Side-chain replacements in a nanobody directed at a homing endonuclease domain

A glutamate at the end of a helix, met by a cluster of basic nanobody side chains, marks this site on a DOD-type homing endonuclease domain-containing protein from the Parcubacteria group. None of these binders has been made or assayed, and structures and outcomes alike are computed.

Target sequence: MPFSPRANLKIQIPSWIISNKKYIVRYLRGLYEAEGSYSVHKPTYTYKVRFSNSNISMLENVSKLVTKIGFHPHRSKKMIQLSKKNEVLKFLKLIQFRKY

Starting nanobody: QVQLVESGGGLVQAGGSLRLSCAASGSIGDGDRMGWYRQAPGKQRELVATILSGVRPYYADSVKGRFTISRDNAKNTVYLQMNSLKPEDTAVYYCRHKKFTDSSAYTYWGQGTQVTVSS

Numbering runs sequentially along each chain and follows no antibody scheme. The glutamate, target Glu35, forms salt bridges with binder Arg96 and Lys98, while Arg33 of CDR1 lies against it and hydrogen-bonds to the nearby backbone. CDR2 covers target Tyr38 and the tail from Phe97 to Tyr100. In CDR3, Phe100 rests on the target's strands and Asp102 pairs with target Lys48 and Arg50. Each step alters the parent, the best binder so far, and is compared with it.

Step 1, Gly31→Leu in CDR1, ranks lower than the parent. The backbone hydrogen bond to target Ser37 survives, and leucine adds contact with target Ser39. These contacts do not explain the decline, though the loop may need glycine's conformational freedom.

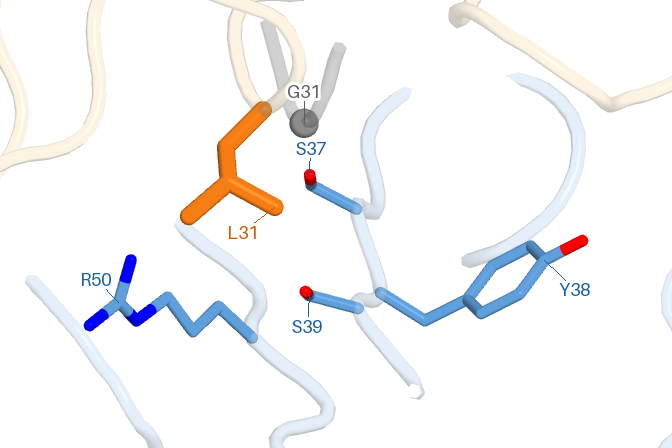
Gly31→Leu near target Ser37 and Ser39, with the old side chain gray, the new one orange and target residues blue. The close-ups each come from a single predicted structure, whose polar contacts are dashed; a bond that most other predictions lack is treated as absent in the text.

In step 2, Arg33→Phe is expected to reduce affinity. Arginine donates hydrogen bonds to the backbone of target Glu33 and Gly36, whereas phenylalanine has no side-chain donor and retains contact only with target Ala34. The end of a helix exposes carbonyl oxygens, which probably suit a guanidinium group better than a nonpolar ring.

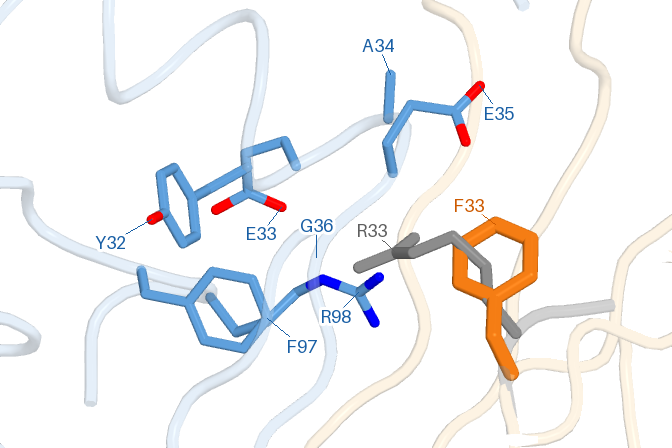
Arg33→Phe beside target Glu33, Ala34, Glu35 and Gly36.

Step 3 combines Val55→Glu in CDR2 with Ser103→His in CDR3 and ranks level with the parent, so neither is kept. Glutamate trades contact with target Tyr38 for a salt bridge to target Arg98, and histidine preserves the backbone hydrogen bond to target Ser76. Losses elsewhere, including the bridge from binder Asp102 to target Arg50, may offset the new pairing.

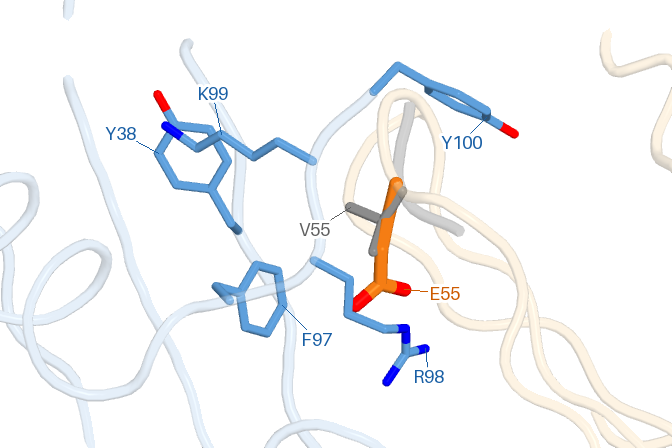
Val55→Glu with target Tyr38, Phe97, Arg98 and Tyr100.

Gly54→Asn in CDR2, step 4, leaves the ranking essentially unchanged and is not retained. Both residues only graze target Tyr38 and Lys99, and the added amide finds no steady partner on the target.

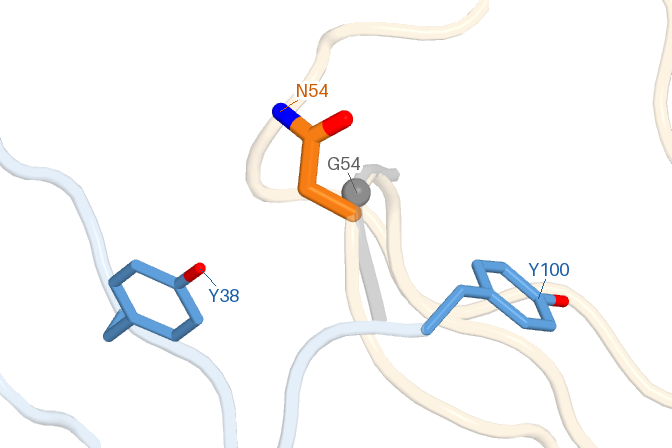
Gly54→Asn near target Tyr38 and Tyr100.

Step 5 pairs Gly54→Ala with Ser103→Asn and is also neutral, leaving the parent in place. Alanine remains at the fringe of the target's tail. Asparagine keeps the hydrogen bond to target Ser76, which comes from the binder's main chain and so does not require the serine hydroxyl.

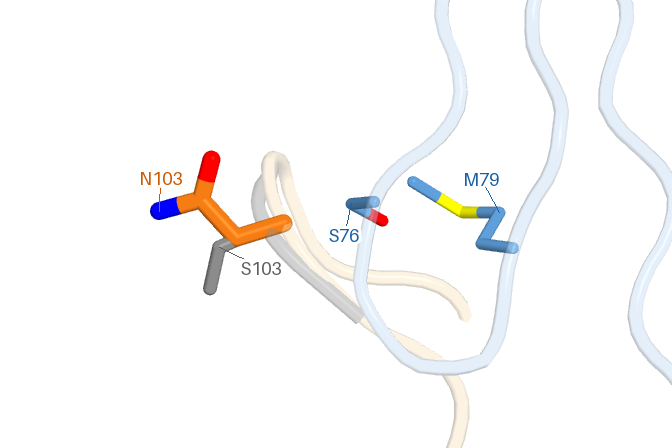
Ser103→Asn with target Ser76 and Met79.

Thr50→Val in CDR2, step 6, is disfavored by the calculation. Threonine brushes target Glu33 and Ala34, but valine makes no lasting contact, and binder Leu52 parts from target Tyr38. Since the two side chains are similar in size, the hydroxyl may help organize this polar edge of the interface.

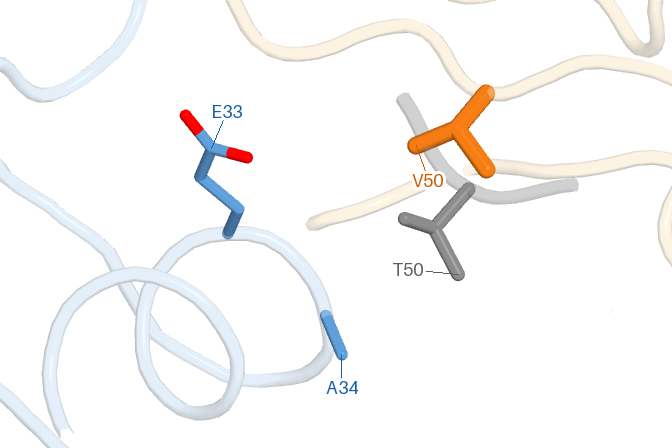
Thr50→Val near target Glu33 and Ala34.

Step 7 introduces Asp32→Arg in CDR1 and Pro57→Asp in CDR2, and ranks far worse. In the parent, Asp32 has no stable target partner and Pro57 lies against target Tyr100. The variant cannot be placed reliably on the target. Either the charge reversal or the loss of proline's rigid ring could be responsible.

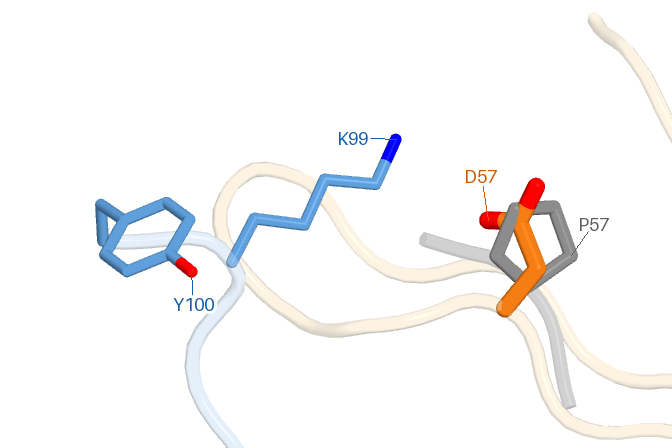
Pro57→Asp with target Lys99 and Tyr100.

With Ser104→Val in CDR3, step 8 leaves predicted affinity about the same, and the parent stands. Serine skims the target loop from Ser76 to Met79, while valine reaches only Met79, and lightly. A nonpolar side chain has no means of hydrogen bonding to this loop.

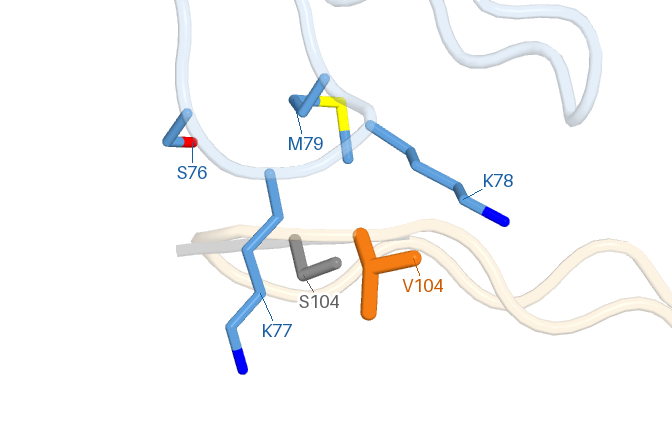
Ser104→Val beside target Ser76, Lys77, Lys78 and Met79.

Step 9, Arg33→His together with Ser53→Val in CDR2, ranks lower. Histidine keeps the hydrogen bond to the backbone of target Gly36 but gives up arginine's contacts with target Glu33, Ala34 and Glu35. Binder position 53 engages the target in neither form. The shorter, largely neutral histidine is the likelier cause, although the replacements are not separated.

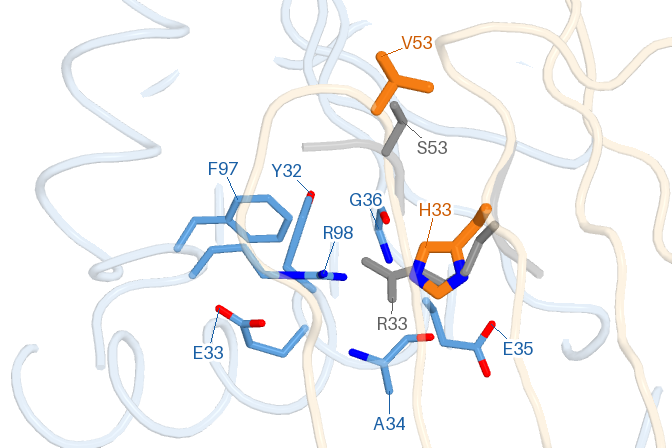
Arg33→His and Ser53→Val with target Tyr32 through Gly36, Phe97 and Arg98.

In step 10, Arg56→Gln in CDR2 is neither favored nor disfavored, and arginine stays. Glutamine removes a positive charge close to target Arg98 and adds a hydrogen bond to that residue, while preserving the main-chain pairing and the contact with target Tyr100. The neighboring like charges therefore seem to cost the parent little.

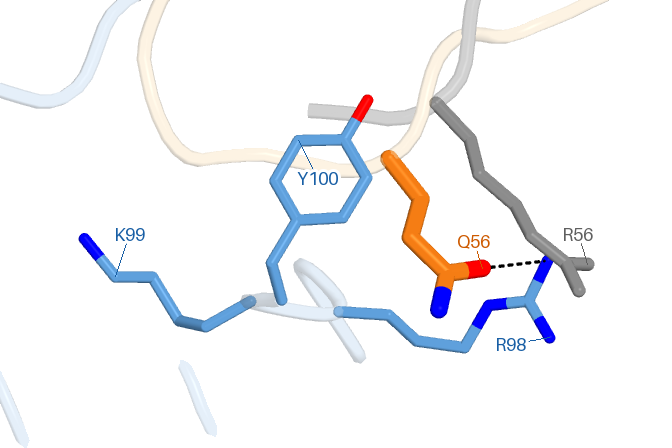
Arg56→Gln beside target Arg98, Lys99 and Tyr100.

Step 11 joins Arg56→Gly to Ser103→Asp and is expected to reduce affinity sharply. No dependable complex emerges, so the fate of the contacts with target Arg98, Tyr100 and Ser76 is unknown. Glycine may loosen CDR2, or aspartate may disturb CDR3, and this step cannot distinguish the two.

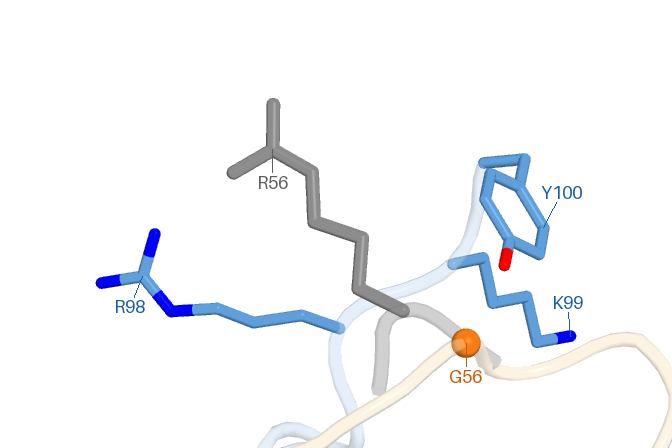
Arg56→Gly, laid onto the parent's pose, with target Arg98, Lys99 and Tyr100.

Phe100→Arg, step 12, ranks far lower. The parent's ring nestles among target Ser37, Arg50, Phe51, Ser52 and Met79, whereas the variant has no well-defined binding mode. Arginine presumably sacrifices this broad packing while bringing positive charge close to target Arg50.

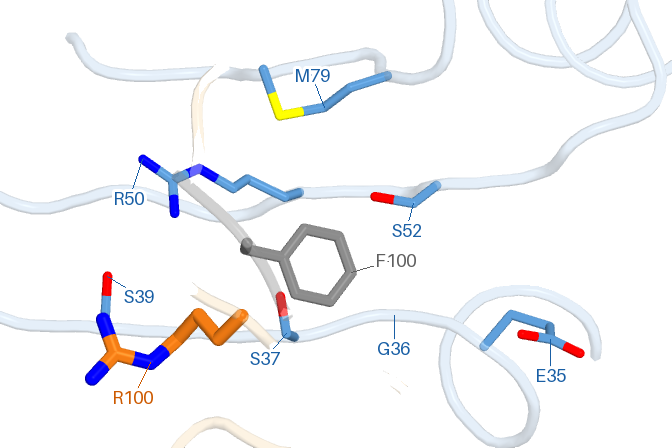
Phe100→Arg among target Ser37, Arg50, Ser52 and Met79.

Tyr58→Leu in CDR2, step 13, ranks higher and gives the new parent. Tyrosine makes only glancing contact with target Glu33, but leucine settles against target Ala34. A compact aliphatic side chain appears to fit the alanine's small nonpolar surface better than the longer phenol does.

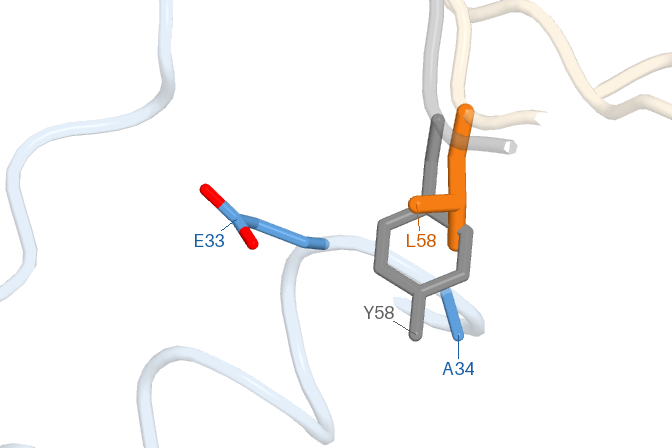
Tyr58→Leu near target Glu33 and Ala34.

Step 14, Arg56→Lys, ranks alongside the new parent and is not adopted. Lysine conserves the charge but holds none of arginine's steady contacts with target Arg98 and Tyr100. That they can disappear without a clear penalty suggests they contribute little.

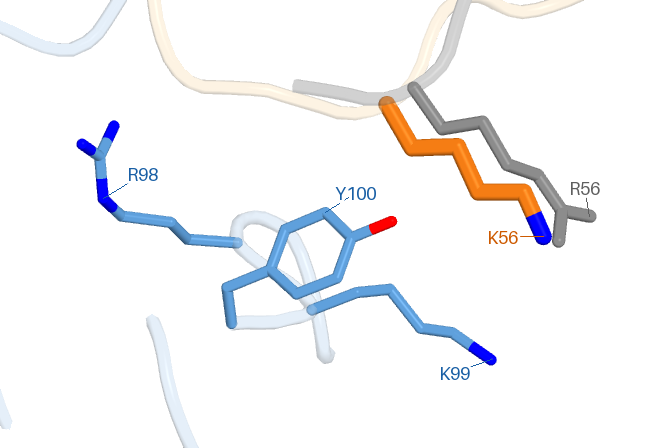
Arg56→Lys beside target Arg98, Lys99 and Tyr100.

In step 15, Ser103→Ile and Ser104→Asp together are expected to enhance affinity, and both pass into the parent. Binder position 103 loses its backbone hydrogen bond to target Ser76. Asp104, where serine made only light contact, now hydrogen-bonds to Ser76 and to the backbone of target Lys77, Lys78 and Met79, and lies against both lysines. Binder Ala105 also meets target Met79. A carboxylate cupped by backbone amides in a basic loop plausibly explains the gain, but aspartate is not tried alone and isoleucine may share the credit.

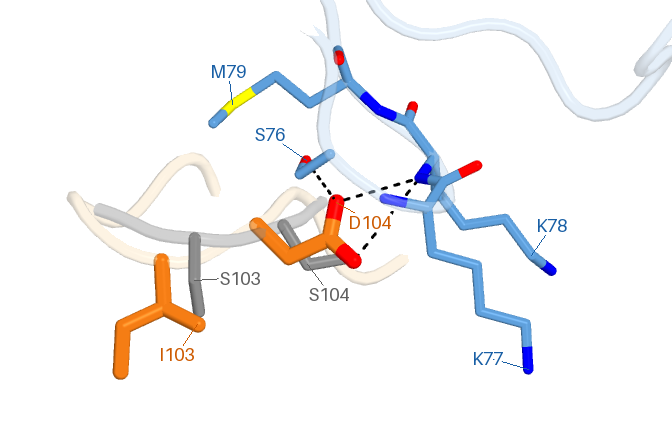
Ser103→Ile and Ser104→Asp with target Ser76 through Met79.

Step 16 combines Gly54→Tyr with Phe100→Leu and is strongly disfavored by the calculation. Tyrosine gains contact with target Tyr38 and a main-chain hydrogen bond to target Tyr100. Leucine keeps only target Ser37 and Arg50 from the patch that phenylalanine covers, while binder Asp102 loses its bridge to Arg50 and binder Asp104 loses part of its network. The ring may thus help position CDR3, although harm from the tyrosine cannot be excluded.

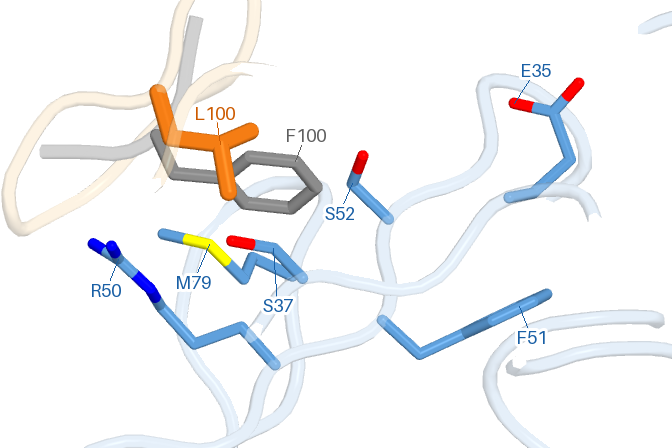
Phe100→Leu among target Ser37, Arg50, Phe51, Ser52 and Met79.

Arg33→Glu, step 17, ranks far worse. In this parent, arginine hydrogen-bonds to the backbone of target Tyr32, Glu33, Ala34 and Gly36. Glutamate abandons all of these for a salt bridge with target Arg98, and binder Leu58 leaves target Ala34. The carbonyls and acidic side chains at the helix end probably repel a carboxylate.

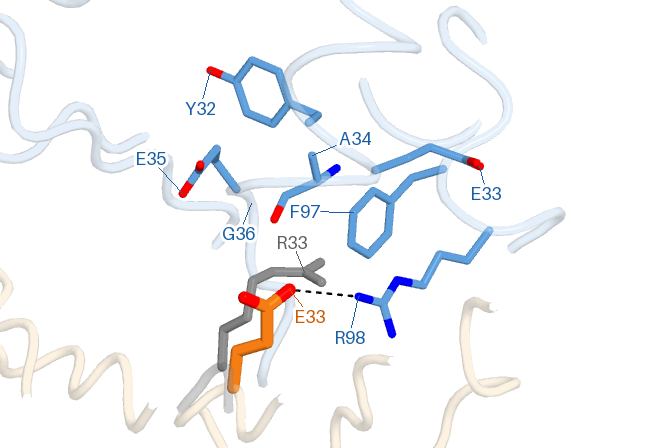
Arg33→Glu with target Tyr32 through Gly36 and Arg98.

In step 18, Arg33→Ile is expected to reduce affinity. Isoleucine fits against target Glu35, Gly36 and Ser37 but cannot reproduce arginine's hydrogen bonds, and the bridge from binder Asp102 to target Arg50 is lost. Packing alone appears insufficient here, as it does with phenylalanine.

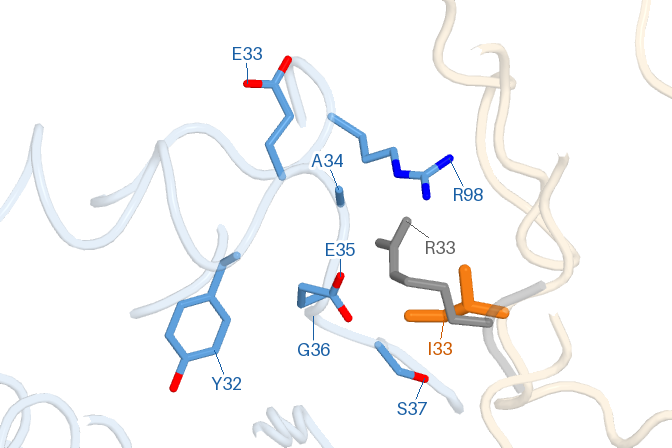
Arg33→Ile beside target Glu35, Gly36 and Ser37.

The best design overall comes from step 15 and carries Tyr58→Leu, Ser103→Ile and Ser104→Asp. It ranks far better than the starting nanobody, and its interface is modelled with confidence.

Final nanobody: QVQLVESGGGLVQAGGSLRLSCAASGSIGDGDRMGWYRQAPGKQRELVATILSGVRPLYADSVKGRFTISRDNAKNTVYLQMNSLKPEDTAVYYCRHKKFTDIDAYTYWGQGTQVTVSS

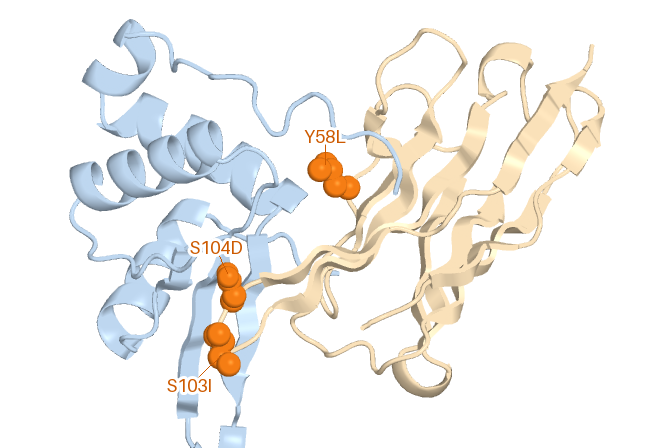
The whole final complex, with the target pale blue, the binder pale orange and side chains that differ from the start as orange spheres.

The predictions favor a binder that matches an acidic helix end with positive charge, and a basic strand and loop with negative charge. At the helix, binder Arg33 supplies hydrogen bonds to the target backbone, and every variant lacking it ranks lower. Binder Arg96 and Lys98 pair with target Glu35, and binder Asp102 with target Lys48 and Arg50, although these positions are never varied. Binder Asp104, introduced alongside Ile103, engages the target loop from Ser76 to Met79. For packing, the preferred binder residues are an aromatic Phe100 across the strands and an aliphatic Leu58 against target Ala34.

The calculation argues against leucine at binder position 31, valine at 50 and, most strongly, an acid at 33 or arginine at 100. Removing binder Pro57, placing glycine at 56 or shrinking Phe100 to leucine also warrants caution, though each is seen only with a second replacement. The neutral exchanges at binder positions 54 to 56 suggest that extra polar contacts with the target's tail add little predicted affinity.